Q: What surface does the binder cover on this target, a DUF3168 domain-containing protein from Cupriavidus?

Target sequence: MTKASDIALALSARLAAIQVANGFNTDIGLKVFRGKRALDADVDVPCVVIVEGNDTVLEAAQAKANLSQRYQFEAHVTCDPDHPNDAAHLVIEDLKRAIFSGQNKYAAPLDGLVKNLNYKGRVIGAREDGIDVVFAGIHVDAVYPEDLTNP

Starting minibinder, 93 residues: SEEERERRRLYREVLEVLEELAKYNPEVVDAIRARLEEMREGVTPKQLRVILKALRRALGAGPEIDFQIRKTHLVVQIIAKQVRKRQARERRQ

This is the structural model for those sequences.
Amino acid sequence: MTKASDIALALSARLAAIQVANGFNTDIGLKVFRGKRALDADVDVPCVVIVEGNDTVLEAAQAKANLSQRYQFEAHVTCDPDHPNDAAHLVIEDLKRAIFSGQNKYAAPLDGLVKNLNYKGRVIGAREDGIDVVFAGIHVDAVYPEDLTNP
Amino acid sequence: SEEERERRRLYREVLEVLEELAKYNPEVVDAIRARLEEMREGVTPKQLRVILKALRRALGAGPEIDFQIRKTHLVVQIIAKQVRKRQARERRQ
């Protein structure tokens, strides 16, 4: 089991907490998918998809590296077709709160599994006439050390 | 008719843009093609313009191209459902 897989599981658990019953704006946490490429609009909405991107090497020496792993959190929620941006902003708030909550001067991100979680921006899907589902997401880089002889 | 000629033109154009997107996410592009075939006879020019606009946006999305393809797939599924519902109403009348 790799460090990157453990990080993805930890992020999935944080996303799963996104439920109205838990004080969030949306219920995208009821369906958290890792790398699902095709969604069924009838059964999979609302949901969030975790897309694991490339890593980059920040520093490396003697088979040890600091890596920056891209994670993309893609949310799909129903909306009022006349006001889709309202739903997009609410779900982006939920994503930010779920991923970054609990970070403070005494606690490293994800219970110390990573050195940093860096916010890298948001995407709001373009509005489409007559479409009652909106697309929104955030990008995050997870920075962590890895011993390449024992990953 | 003029509307039918425009519908066929838009449908062909949708398929052309979709072909350009296939290399970025072939599985989802194939799913979009299947939905387009299912609604080929019932989809309207207005609905095809929505799909075409979404596909062209995806093609220009750079690093977000895969995200936009997956979003477009949901749009196409919603439109296919609208077409099916309209056709069912028309058969009952």

A: It covers a patch of target strands bearing E74, H76, V133 and F135, bordered by a short helix around L39 and loops carrying D42, E128 and I131. The binder's fourth helix makes most of the contact. All structures and effects on binding here are computed, not measured.

Q: The best design so far is the template, and substitutions always name binder residues. What do A54K and Q77R do?

A: A54 grazes target E128, while Q77 hydrogen-bonds to the target backbone at L39 and A41. Predicted binding is much weaker. The variant has no reliable placement, so the cause is uncertain, though the longer side chains may not fit.

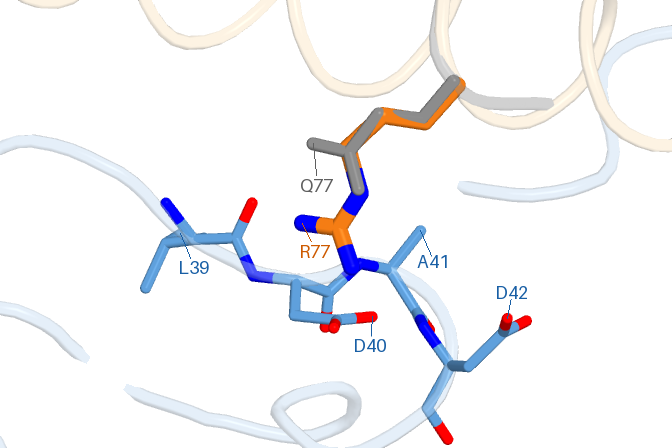
Q77R overlaid on the template's pose near target L39, A41 and D42, with the old side chain gray, the new one orange and target residues blue. The close-ups each come from a single predicted structure, whose polar contacts are dashed; the text counts only contacts that most of the models share.

Q: What about R57V with I79F?

A: R57 rests on target A126 and forms a salt bridge with E128; I79 touches target I131. The pair is expected to hurt. F79 still meets I131, but V57 loses touch with the target and the binder shifts. The missing charge pair is a plausible cause.

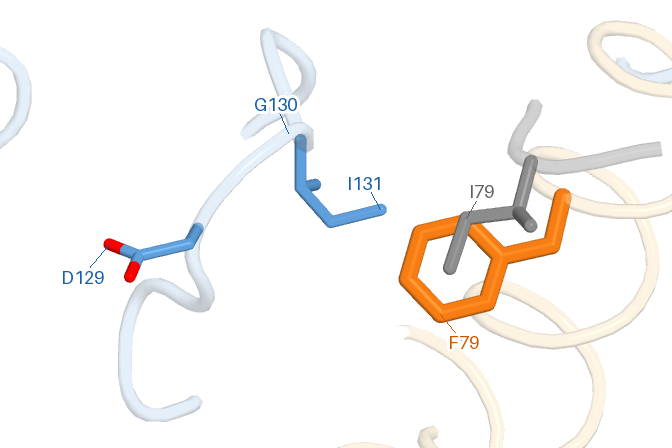
I79F beside target D129, G130 and I131.

Q: How do R35K, E64D and K71H fare?

A: R35 has no lasting contact, and E64 brushes target V123 and H139. K71 bonds to the target's A126 backbone, pairs with E128 and touches F135. The modelled interface improves greatly, making this the template. H71 lies against target V133, V134 and F135, D64 hydrogen-bonds to H139, and K35 stays free. A compact ring may suit this strand surface better than flexible lysine, though the credit belongs to the group.

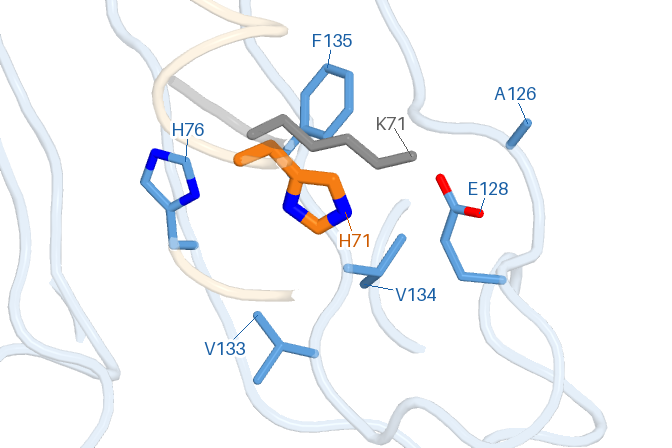
K71H among target A126, E128, V133, V134 and F135.

Q: And E27D, Q77E and I78L?

A: E27 touches target R37, Q77 bonds to the target backbone at L39 and A41, and I78 sits on target I131 and V133. The combination is expected to reduce affinity sharply. No dependable pose emerges. Glutamate cannot donate hydrogen bonds as glutamine does and would bring negative charge near target D42, which may matter.

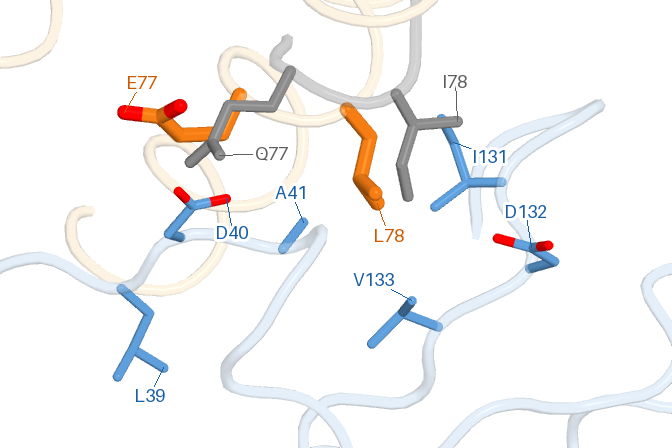
I78L and Q77E with target L39, A41, I131 and V133.

Q: What happens with V28S, L74M and K81L?

A: V28 leans on target R37 and A38, L74 nestles among target L39, A41, V45 and H76, and K81 pairs with target D42. Predicted binding is far weaker. S28 falls out of contact, M74 misses V45, and L81 touches D42 without balancing its charge. These losses probably add up.

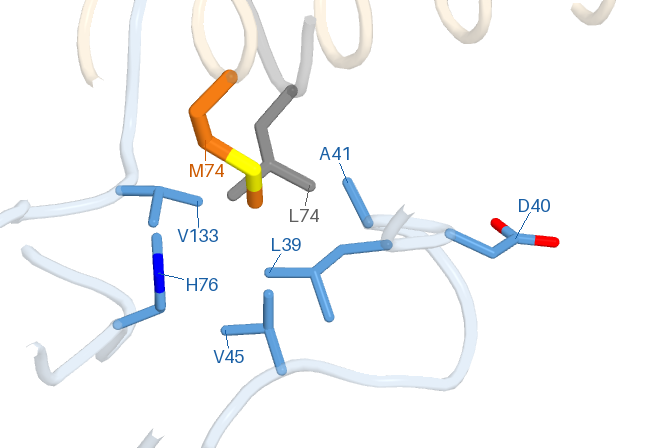
L74M near target L39, A41, V45 and H76.

Q: Where do V50H, R57V and L74V lead?

A: V50 skims target E128, D129 and I131; R57 holds target A126 and E128; L74 fills its spot beside target H76. The modelled interface deteriorates badly. H50 meets E128 and I131, but V57 keeps only A126, and V74 touches just L39 and V133. The valines seem too short to replace the lost contacts.

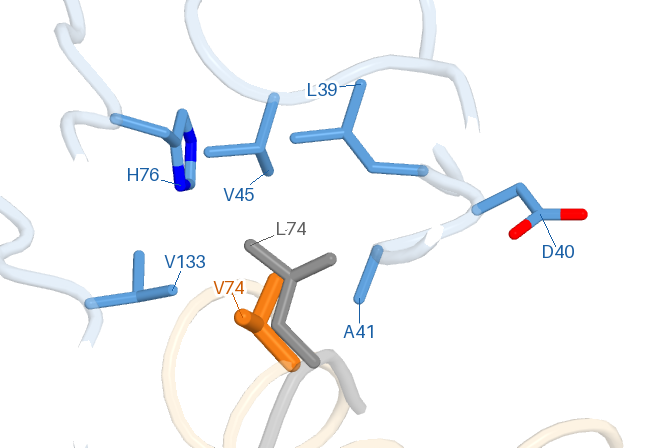
L74V with target L39, V45, H76 and V133.

Q: What comes of Q68N, L74R and I78E?

A: Q68 touches target F135, L74 lies among target L39, A41, V45 and H76, and I78 covers target I131 and V133. The set is expected to help and becomes the template. The binder shifts, and R74 hydrogen-bonds to target H76 and the V43 backbone while resting on V133. E78 keeps I131 and V133, and N68 disengages. Arginine's reach and polar tip may suit this partly polar spot, though its effect is not isolated.

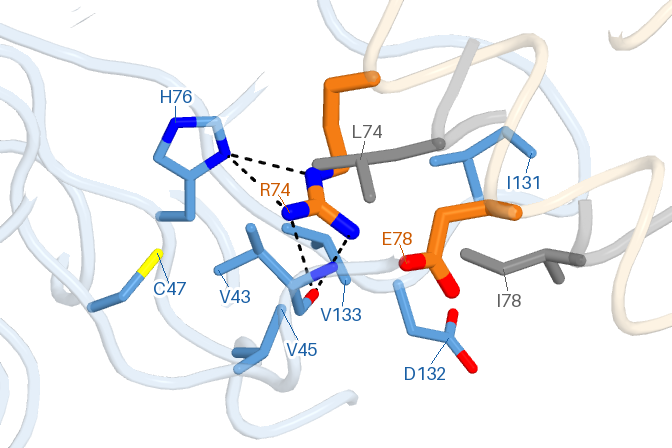
L74R and I78E among target V43, H76, I131 and V133.

Q: What about E27D with L55S?

A: E27 now forms a salt bridge with target K36, while L55 makes no stable contact. Predicted binding is stronger, so both are carried forward. D27 keeps the bridge and also nestles against K36, binder A31 reaches target L39, and S55 stays off the interface. The shorter acid may draw this edge closer, although S55 could act through the binder's fold.

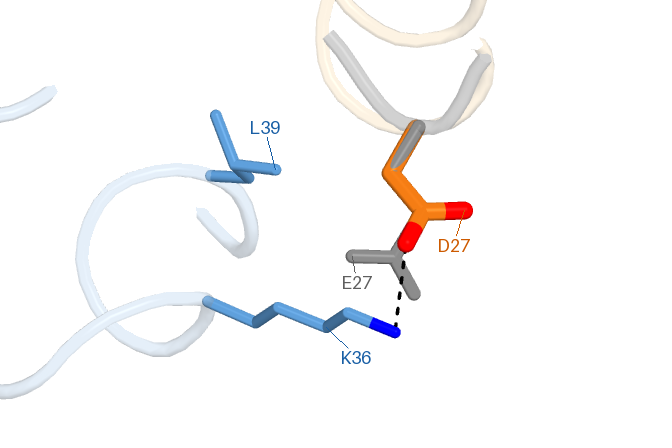
E27D beside target K36 and L39.

Q: How does the template respond to K35S, R57T and R70Y?

A: K35 now pairs with target D42, and R57 with target E128. R70 pairs with target E74, hydrogen-bonds to Q72 and touches V51 and F135. These substitutions are expected to hurt considerably. S35 loses contact, T57 only grazes A126, and Y70 lies against target R37, A38 and F135. Removing positive partners for the target's acids is the likely cost.

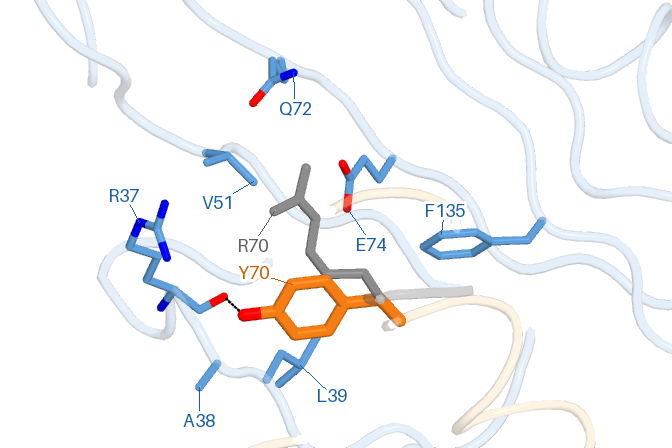
R70Y with target R37, A38, Q72, E74 and F135.

Q: And D27S, K35R and K53H?

A: D27 and K35 pair with target K36 and D42 respectively, and K53 brushes target E128. Predicted binding is essentially unchanged, and the template stays. S27 only skims K36 and L39, R35 touches target A41, and H53 hydrogen-bonds to E128. That new bond may offset the lost salt bridges, or those bridges may contribute little.

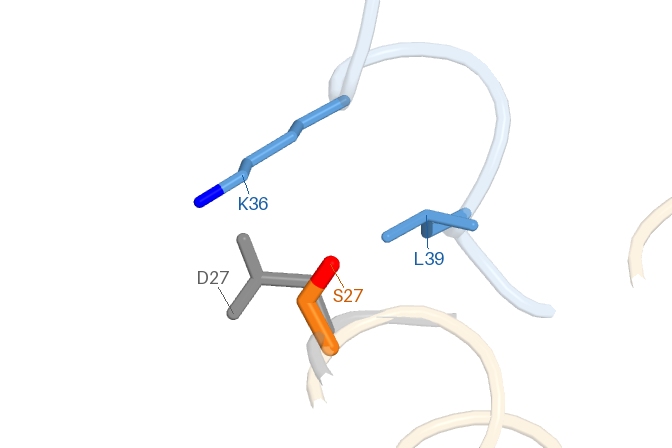
D27S next to target K36 and L39.

Q: What do D27V, H71I and E78F do?

A: D27 pairs with target K36. H71 now spans target G125, A126, E128 and F135, bonding to the A126 backbone. E78 touches target I131 and V133, close to the like-charged D132. Affinity is expected to fall steeply. The variant finds no trustworthy pose. Losing the polar groups at 27 and 71, or crowding at 78, could be responsible.

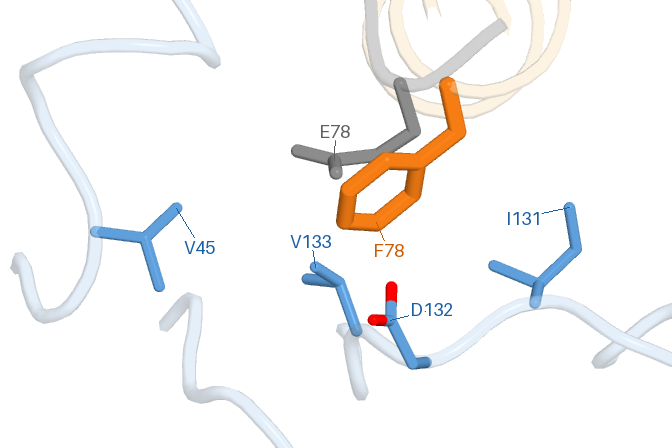
E78F near target I131, D132 and V133.

Q: What about V28W, R57V and E78I?

A: V28 touches target L39, R57 holds target A126 and E128, and E78 lies on target I131 and V133. The modelled interface deteriorates markedly. I78 keeps those contacts without the charge near D132, but V57 detaches. W28 meets target K36, and binder D27 and K35 lose their salt bridges. Bulky tryptophan may displace the second helix, compounding the loss at 57.

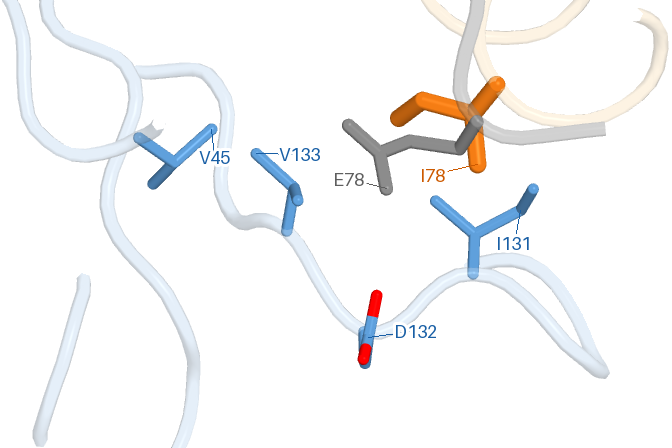
E78I beside target I131, D132 and V133.

Q: How do D27N, V28Y and R70E turn out?

A: D27 pairs with target K36, V28 touches target L39, and R70 engages target V51, Q72, E74 and F135. Predicted binding is much weaker. With no credible pose, the reason is a guess, but E70 would face the negatively charged target E74, and tyrosine may be too large at 28.

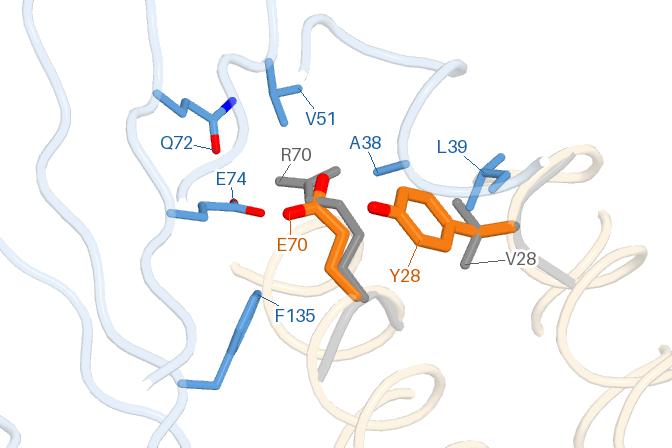
R70E and V28Y overlaid on the template's pose near target L39, Q72 and E74.

Q: And R70H, Q77R and A80R?

A: R70 bonds to target Q72 and E74, Q77 now only skims target A41, D42 and V43, and A80 has no regular partner. They are expected to reduce affinity greatly. The binder's placement is unresolved. Histidine, shorter and mostly neutral, probably cannot replace arginine's salt bridge, though the added arginines may also interfere.

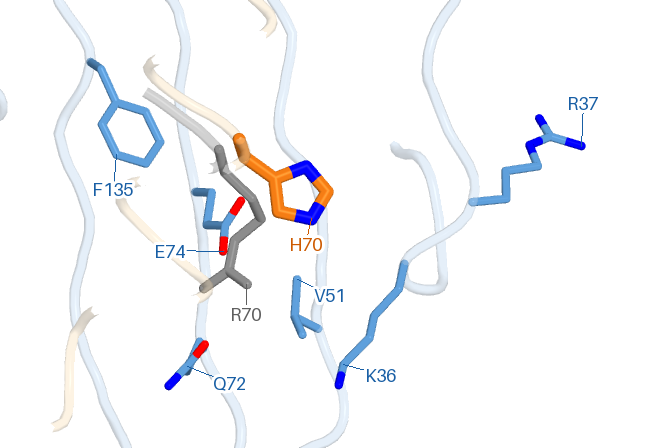
R70H with target V51, Q72, E74 and F135.

Q: What follows from A31R with R74I?

A: A31 touches target L39, while R74 bonds to target V43 and H76 and rests on V133. The pair is expected to hurt a great deal. I74 touches L39, H76 and V133 without hydrogen bonds, and R31 meets target A38. Binder Q77 and K81 regain earlier bonds, but D27, V28 and K35 lose theirs or other contacts. Crowding at 31 and the missing polar tip at 74 may both contribute.

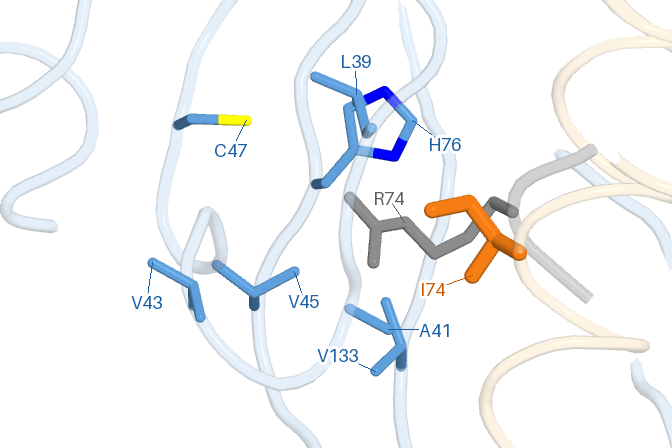
R74I among target L39, V43, H76 and V133.

Q: What about K35Y with H71Y?

A: K35 pairs with target D42, and H71 lies along target G125, A126, E128 and F135. Predicted binding is weaker. Y71 preserves histidine's contacts, including the A126 backbone bond, and Y35 hydrogen-bonds to D42, while binder R70 leaves target F135. Such modest differences do not clearly explain the result.

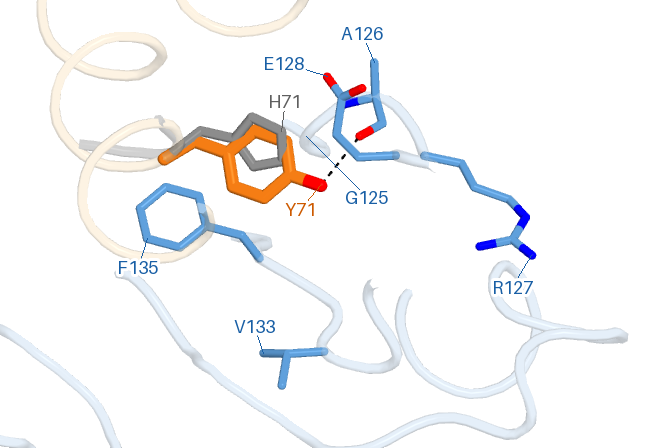
H71Y beside target G125, A126, E128 and F135.

Q: Which design is best overall?

A: The one carrying E27D, R35K, L55S, E64D, Q68N, K71H, L74R and I78E. Its predicted binding is far stronger than the starting design's, and its interface is modelled with confidence.

Final sequence: SEEERERRRLYREVLEVLEELAKYNPDVVDAIRAKLEEMREGVTPKQLRVILKASRRALGAGPDIDFNIRHTHRVVQEIAKQVRKRQARERRQ

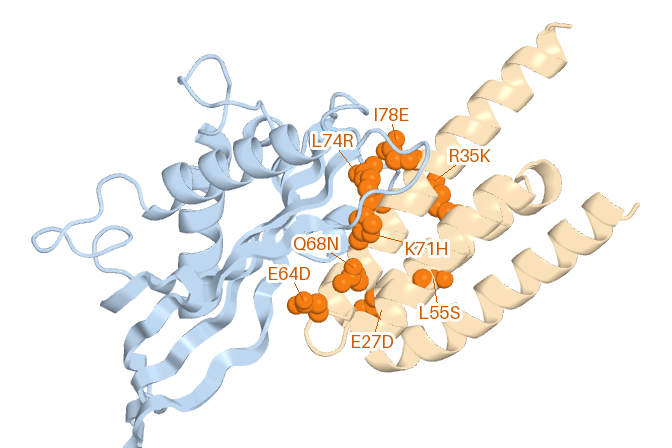
The final complex, with the target pale blue, the binder pale orange and side chains that differ from the start as orange spheres.

Q: What does this target want from a binder?

A: The predictions favor long, positive side chains facing its acidic and polar groups: binder R57 at target E128, R70 at target E74 and Q72, and R74 at target H76 and the V43 backbone. They also favor histidine at 71, along target A126 and F135. Binder F67 covers the strands around target V123 and F135, V75 and I79 give target I131 nonpolar partners, and Q82 bonds to the target's G130 backbone. Position 78 accepts isoleucine or glutamate, depending on context.

At the edge, small nonpolar V28 and A31 fit against target L39. Binder D27 and K35 pair with target K36 and D42, but appear more replaceable. The predictions argue against removing arginine at 57 or 70, adding bulk at 28 or 31, placing valine or isoleucine at 74, or charging position 77. Since substitutions come in groups, each of these preferences remains an inference.